Researcher: The target is bacterial S-adenosylmethionine decarboxylase proenzyme: MQSLGRHVLAEIYGCRFEVLNDVKKVEDIMVNAALEAGAEIREFVFHKFSPQGVSGVVVISESHLAIHTWPELGYAALDVFTCGDRVNPWDACNYVAEMFSAGDMKASEVKRGLMEQPEERLVANM

The starting minibinder is: RNRIYIDYEDLSIDEQIEIYKELKEEYEEMAAQLEKLIEKAKSPEEREPNERLRRFFENFAADAQEIIEALEAAQ

The two are predicted to dock like this:
Amino acid sequence: MQSLGRHVLAEIYGCRFEVLNDVKKVEDIMVNAALEAGAEIREFVFHKFSPQGVSGVVVISESHLAIHTWPELGYAALDVFTCGDRVNPWDACNYVAEMFSAGDMKASEVKRGLMEQPEERLVANM
Amino acid sequence: RNRIYIDYEDLSIDEQIEIYKELKEEYEEMAAQLEKLIEKAKSPEEREPNERLRRFFENFAADAQEIIEALEAAQ
């Protein structure tokens, strides 16, 4: 089944508190993740919560990256939605996990706008 | 340190519904937290970014609900 969009939902563990709690660092990492994946950025907005935690969105052409962090847990929830087949959402997720110095990441992909297609092989991304 | 990523897997319709229900709830919680900050904002410069972020999360929650409904109808 060939999809029109890919939606990766990732839980990222073992991240550094000081990175997850720094709104400028989270913003820079998320913006660069989108650029590394080859996306065209439309806009982005990020917010620092008190006493800790960051939420934000990077809007790309007809899709997005969104994140919320729990620095006290070393944990971030990330979702990356991309349209078309040019931008690989896993590249963005892996970039974010690396820049957060994550210990583990659990992620799943949901394909949207599915059409009948040849059988696909899933690829592990490390 | 090992990184675990999950290959593309054929998620059942029920599993997809559960994932989107959880995601919708996360978006709604984020929007609710931002709404409180918007009500307390003391200037347009403080309020406007939070209003934009709240609207994104509200829209994402609505999108997730539409996906949930489509998946339920496919059952």

Modeller: All structures and binding effects here come from computation, with nothing measured.

Researcher: What does Y27→F/L34→K/N50→R do to the binder?

Modeller: Predicted binding is greatly reduced. Originally, Y27 hydrogen-bonds to target D79, N50 hydrogen-bonds to target H47, and L34 lies against target H47 and F49. The variant cannot be placed reliably, so its contacts are unknown. Removing a hydroxyl or putting positive charges near those rings could hurt. The starting design remains the current lead.

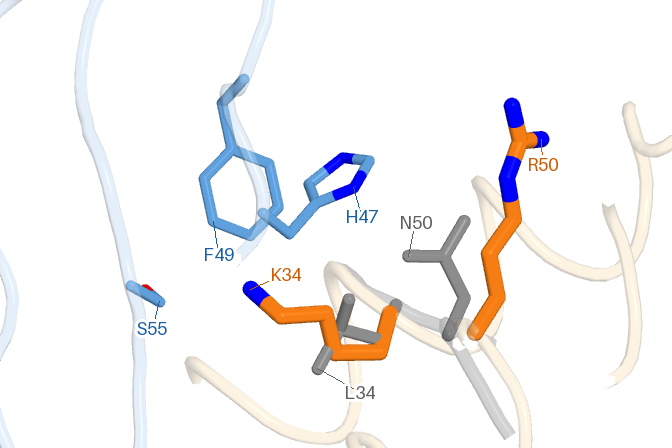
L34→K/N50→R overlaid on the earlier pose near target H47, F49 and S55, with old side chains gray, new ones orange and target residues blue. In every panel, a dashed line is a polar contact in that particular model; the text counts only contacts that most of the models share.

Researcher: And N50→Y/R52→F, in the second helix?

Modeller: That variant is predicted to bind worse. Y50 touches target H47 without the hydrogen bond. F52 settles against target E43, V45 and V59, whereas arginine only grazed the surface. The binder shifts and its L34, F56 and F60 lose contacts, so the added rings may disturb the wider fit.

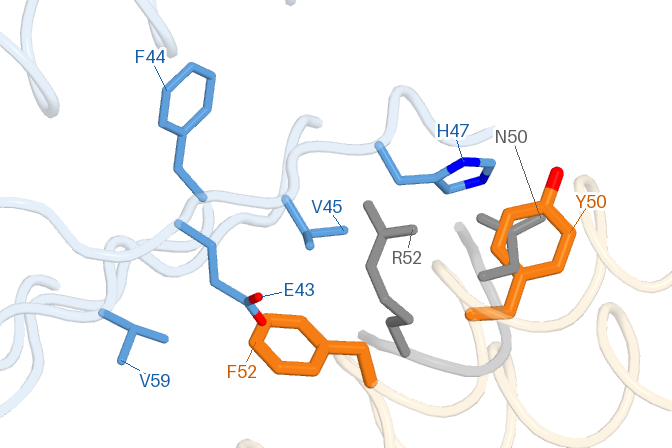
N50→Y/R52→F beside target E43, V45, H47 and V59.

Researcher: What about Y8→L, in the loop after the binder's strand?

Modeller: Predicted binding is weaker. Tyrosine rested on target E109; leucine spans target S108 to V110 and bonds backbone to backbone with E109. But the binder moves, losing the packing of I19 on target L9 and Y20 on target H7, which may outweigh the local gains.

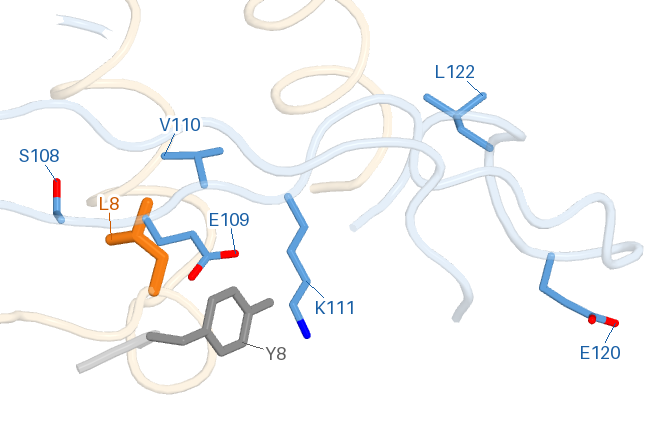
Y8→L with target S108, E109, V110 and K111.

Researcher: How does I4→F fare, in the strand itself?

Modeller: Predicted binding is essentially unchanged. The side chain trades target M105 for A97, apparently one hydrophobic contact for a comparable one. The mutation is not kept.

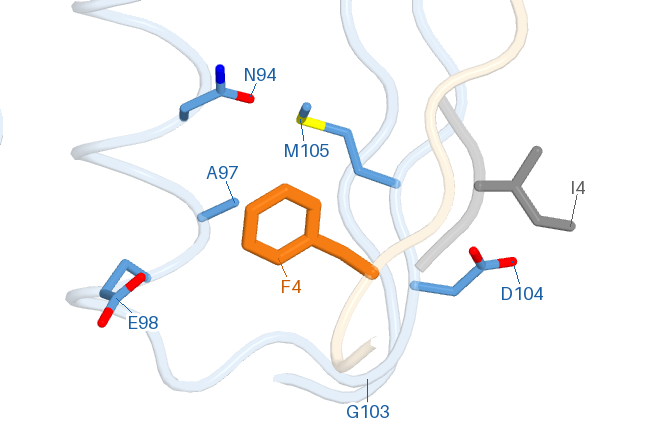
I4→F near target A97 and M105, with the old binder overlaid on the new pose.

Researcher: And R3→I/I4→V/L34→Y?

Modeller: The combination is computed to be unfavorable. Beforehand, R3 skims target G103, I4 touches target M105, and L34 meets target H47 and F49. No dependable pose emerges afterward, leaving the cause unresolved.

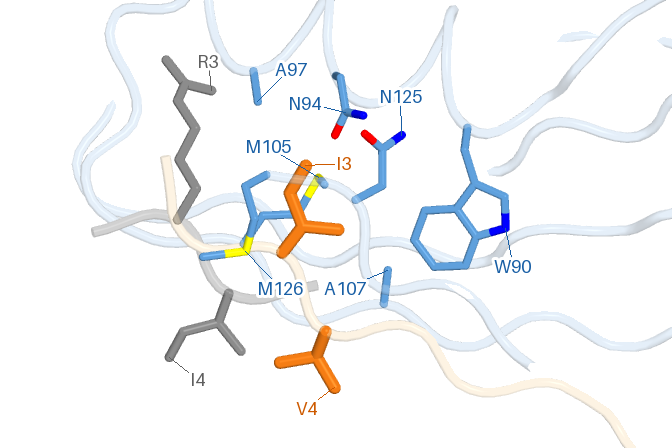
R3→I/I4→V overlaid on the earlier pose near target W90, A97 and M105.

Researcher: What happens with R3→W/Y5→S in the strand?

Modeller: Predicted binding stays about level. Tryptophan reaches target A97, D104 and M105, well beyond arginine's faint contact. Position 5 remains marginal, and binder Y8 loses target E109. Gains and losses may cancel, and the starting design is still the current lead.

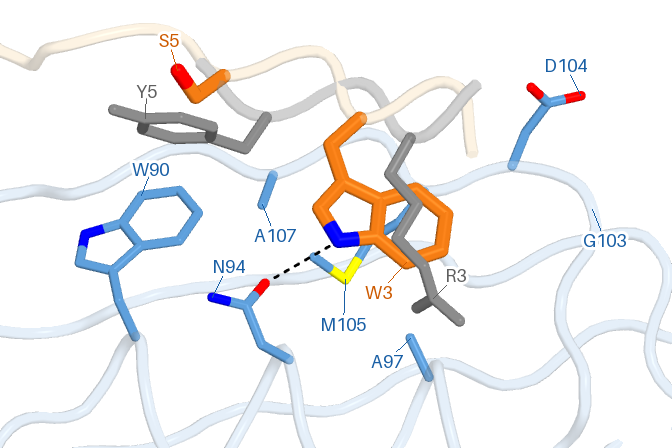
R3→W/Y5→S with target W90, A97, D104 and M105.

Researcher: And the neighboring mutation I6→L?

Modeller: It reduces predicted binding. Isoleucine brushes target W90 and A107, while leucine rests on target M105, and binder Y8 again loses target E109. Beta-branched isoleucine generally suits strands better, which may matter here.

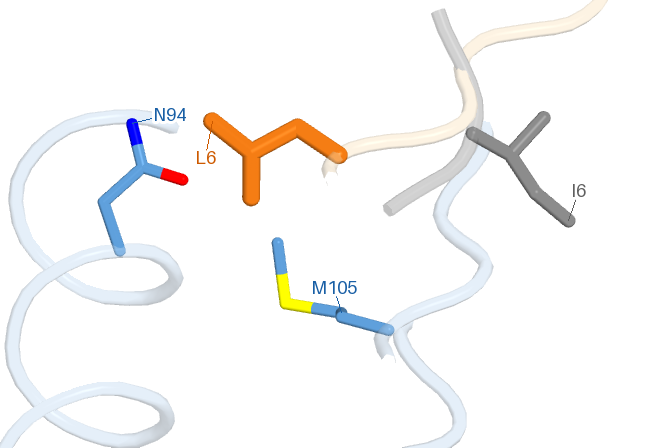
I6→L near target N94 and M105, with the old binder overlaid on the new pose.

Researcher: What does the trial of D7→N/N50→I show?

Modeller: Predicted binding is improved, making this the current lead. In the loop, N7 lightly meets target W90, A107 and E109, where aspartate had no lasting contact. I50 stays against target H47 without a hydrogen bond, and binder Y5 gains a backbone bond to target M105. Removing a negative charge near E109 might help, as might hydrophobic packing on H47, but neither mutation is isolated.

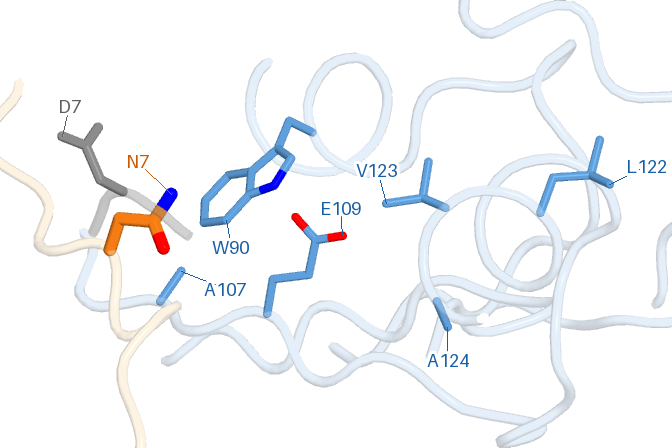
D7→N beside target W90, A107 and E109.

Researcher: How about L37→E, in the first helix?

Modeller: It is predicted to bind better and is carried forward. Glutamate keeps leucine's packing against target H47 and F49 and adds a hydrogen bond to H47. Its carbon stem can lie on the rings while its carboxylate engages the histidine, plausibly explaining the gain, though contacts elsewhere also rearrange.

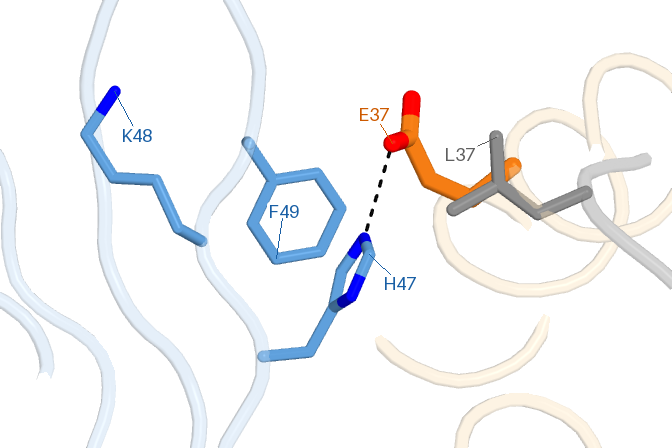
L37→E with target H47, K48 and F49.

Researcher: And L23→Y/P49→G/R52→K, across both helices?

Modeller: Predicted binding is about the same, so the current lead stands. Y23 keeps leucine's contact with target L9, reaches target H7 and hydrogen-bonds to target D79. Position 49 stays peripheral, and lysine preserves the salt bridge that R52 now makes with target E43. Contacts lost by binder Y8 and Q33 may offset the additions.

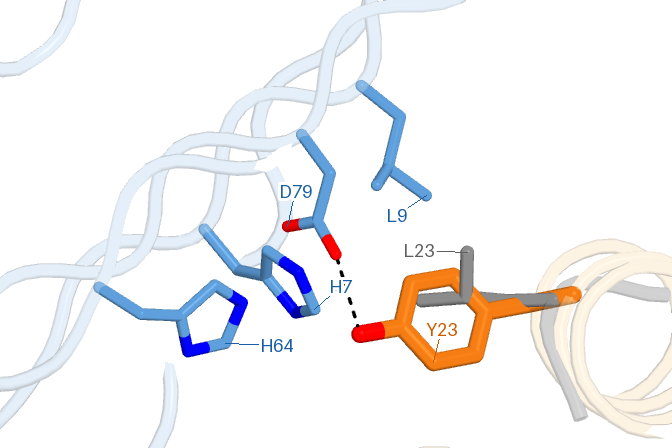
L23→Y among target H7, L9, H64 and D79.

Researcher: What about L71→S, near the binder's C-terminus?

Modeller: It is computed to be roughly neutral and is not retained. Neither side chain holds a contact with the target. A new hydrogen bond from binder Y27 to target H64 brings no evident benefit.

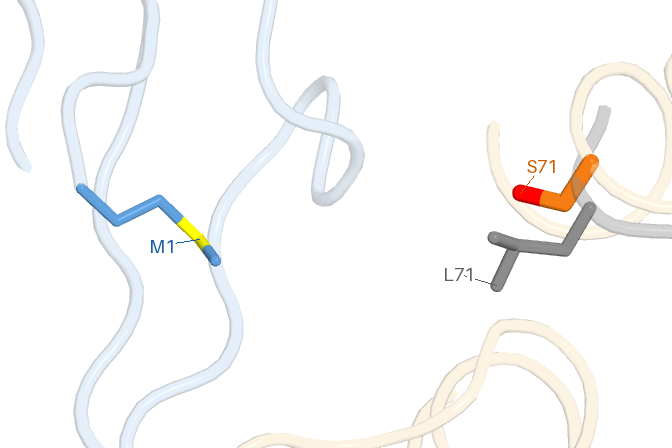
L71→S with target M1.

Researcher: And A70→E, beside it?

Modeller: Predicted binding is stronger, and this becomes the current lead. Alanine had no stable contact, while glutamate just reaches target R112, suggesting charge attraction. Far away, binder N2 and R3 gain hydrogen bonds along target G103 to M105, so the local contact may be only part of the explanation.

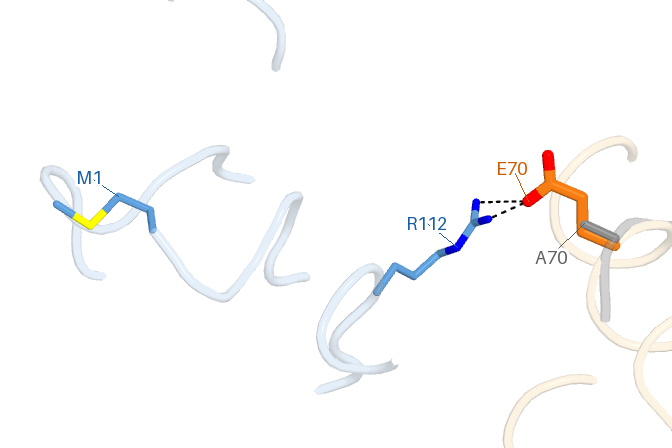
A70→E with target M1 and R112.

Researcher: What does N59→M do, in the same helix?

Modeller: It leaves predicted binding effectively unchanged. Neither residue engages the target steadily, so the extra hydrophobic surface presumably goes unused. N59 stays.

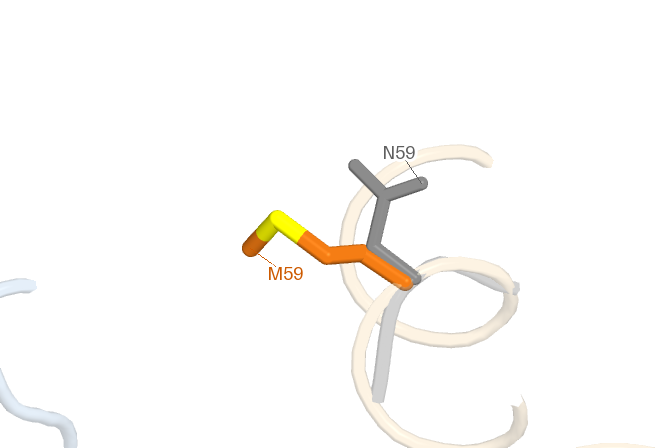
N59→M, with no target residue near enough to draw.

Researcher: And R1→G/I4→S/Y8→H?

Modeller: Predicted binding hardly moves, and none is adopted. Glycine loses R1's hydrogen bond to the backbone of target A102. S4 gives up packing on target K106 but keeps the backbone bonds to target M105 and A107. H8, like tyrosine, bonds to the backbone of target E109. The surviving strand pairing may explain the tolerance, even as binder R3 and Y5 lose contacts.

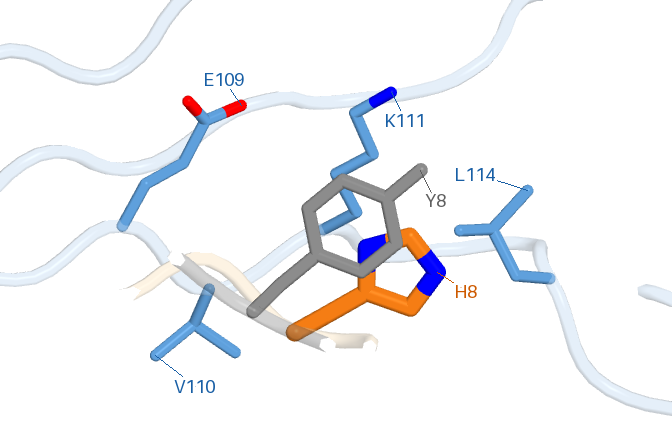
Y8→H with target E109, V110, K111 and L114.

Researcher: How does Q33→M fare, in the first helix?

Modeller: It is predicted to bind about equally well, so Q33 remains. Both side chains lean on target F49, suggesting that either long, flexible residue serves.

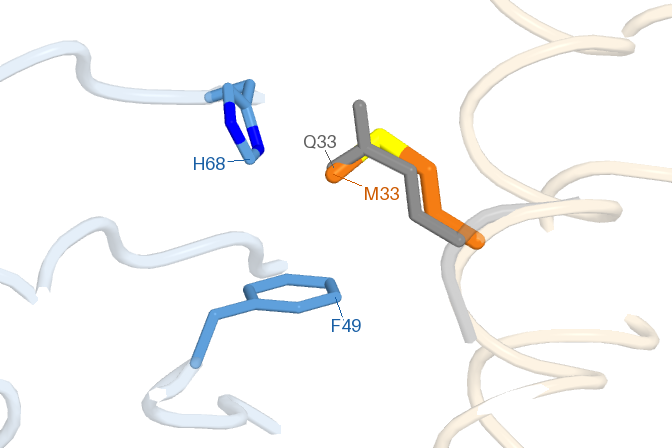
Q33→M near target F49 and H68.

Researcher: What about Y5→H, in the strand?

Modeller: Predicted binding is reduced. In the current lead, Y5 nestles against target W90 and M105 and hydrogen-bonds to target N94. Histidine merely grazes target A107, and binder N2 loses its backbone bonds. The smaller ring probably cannot span that site, though the previous strand trial tolerates losing some Y5 contacts.

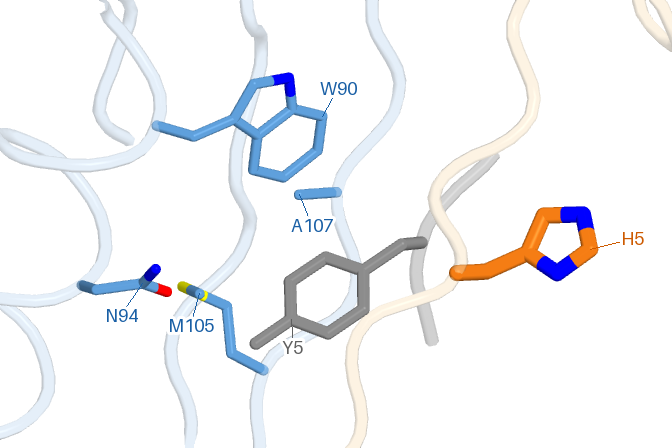
Y5→H with target W90, N94, M105 and A107.

Researcher: And Y8→H/E26→H/I67→A?

Modeller: Together they are computed to be favorable, and all are kept. H8 preserves tyrosine's contacts with target E109 to K111. In the first helix, H26 lies against target W70, whereas glutamate only skimmed target A77. A67 still touches target R112, and binder I19 regains target L9. Ring packing on W70 is a plausible contributor, but no trial isolates it.

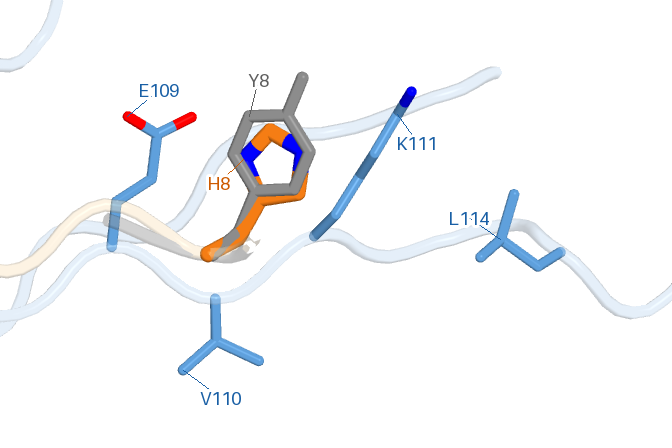
Y8→H beside target E109, V110, K111 and L114.

Researcher: Which design is best overall?

Modeller: The one carrying D7→N/Y8→H/E26→H/L37→E/N50→I/I67→A/A70→E, which has a confidently modelled interface and is predicted to bind far better than the start: RNRIYINHEDLSIDEQIEIYKELKEHYEEMAAQLEKEIEKAKSPEEREPIERLRRFFENFAADAQEAIEELEAAQ

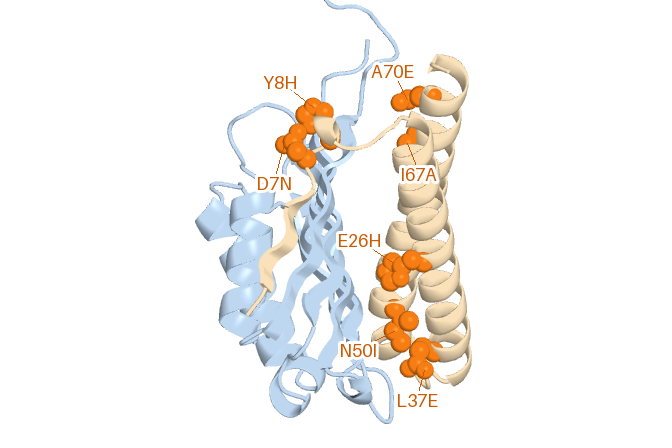
The final complex, with the target pale blue, the binder pale orange and side chains that differ from the start as orange spheres.

Researcher: What does this target want from a binder?

Modeller: The predictions favor a strand whose backbone pairs with target M105, A107 and E109. On it, they prefer tyrosine at binder position 5, against target W90 and N94, and isoleucine at 6. Position 4 is more permissive, and 8 accepts tyrosine or histidine.

The helices supply a hydrophobic face: binder I19 and L23 on target L9, and binder L53, F56, F57 and F60 around target V57, although that second group is never varied. Nearby, binder Y20 hydrogen-bonds to target H7, Y27 to target H64 and D79, and H26 meets target W70. Glutamate is favored at 37, beside target H47, and at 70, which ends up salt-bridged to target R112. Position 50 can be hydrophobic, while either arginine or lysine at 52 pairs with target E43.

The predictions argue against histidine at 5, leucine at 6 or 8, aromatic rings at both 50 and 52, R3→I/I4→V/L34→Y, and especially Y27→F/L34→K/N50→R. Extra local contacts appear to be a poor trade when they displace the rest of the binder.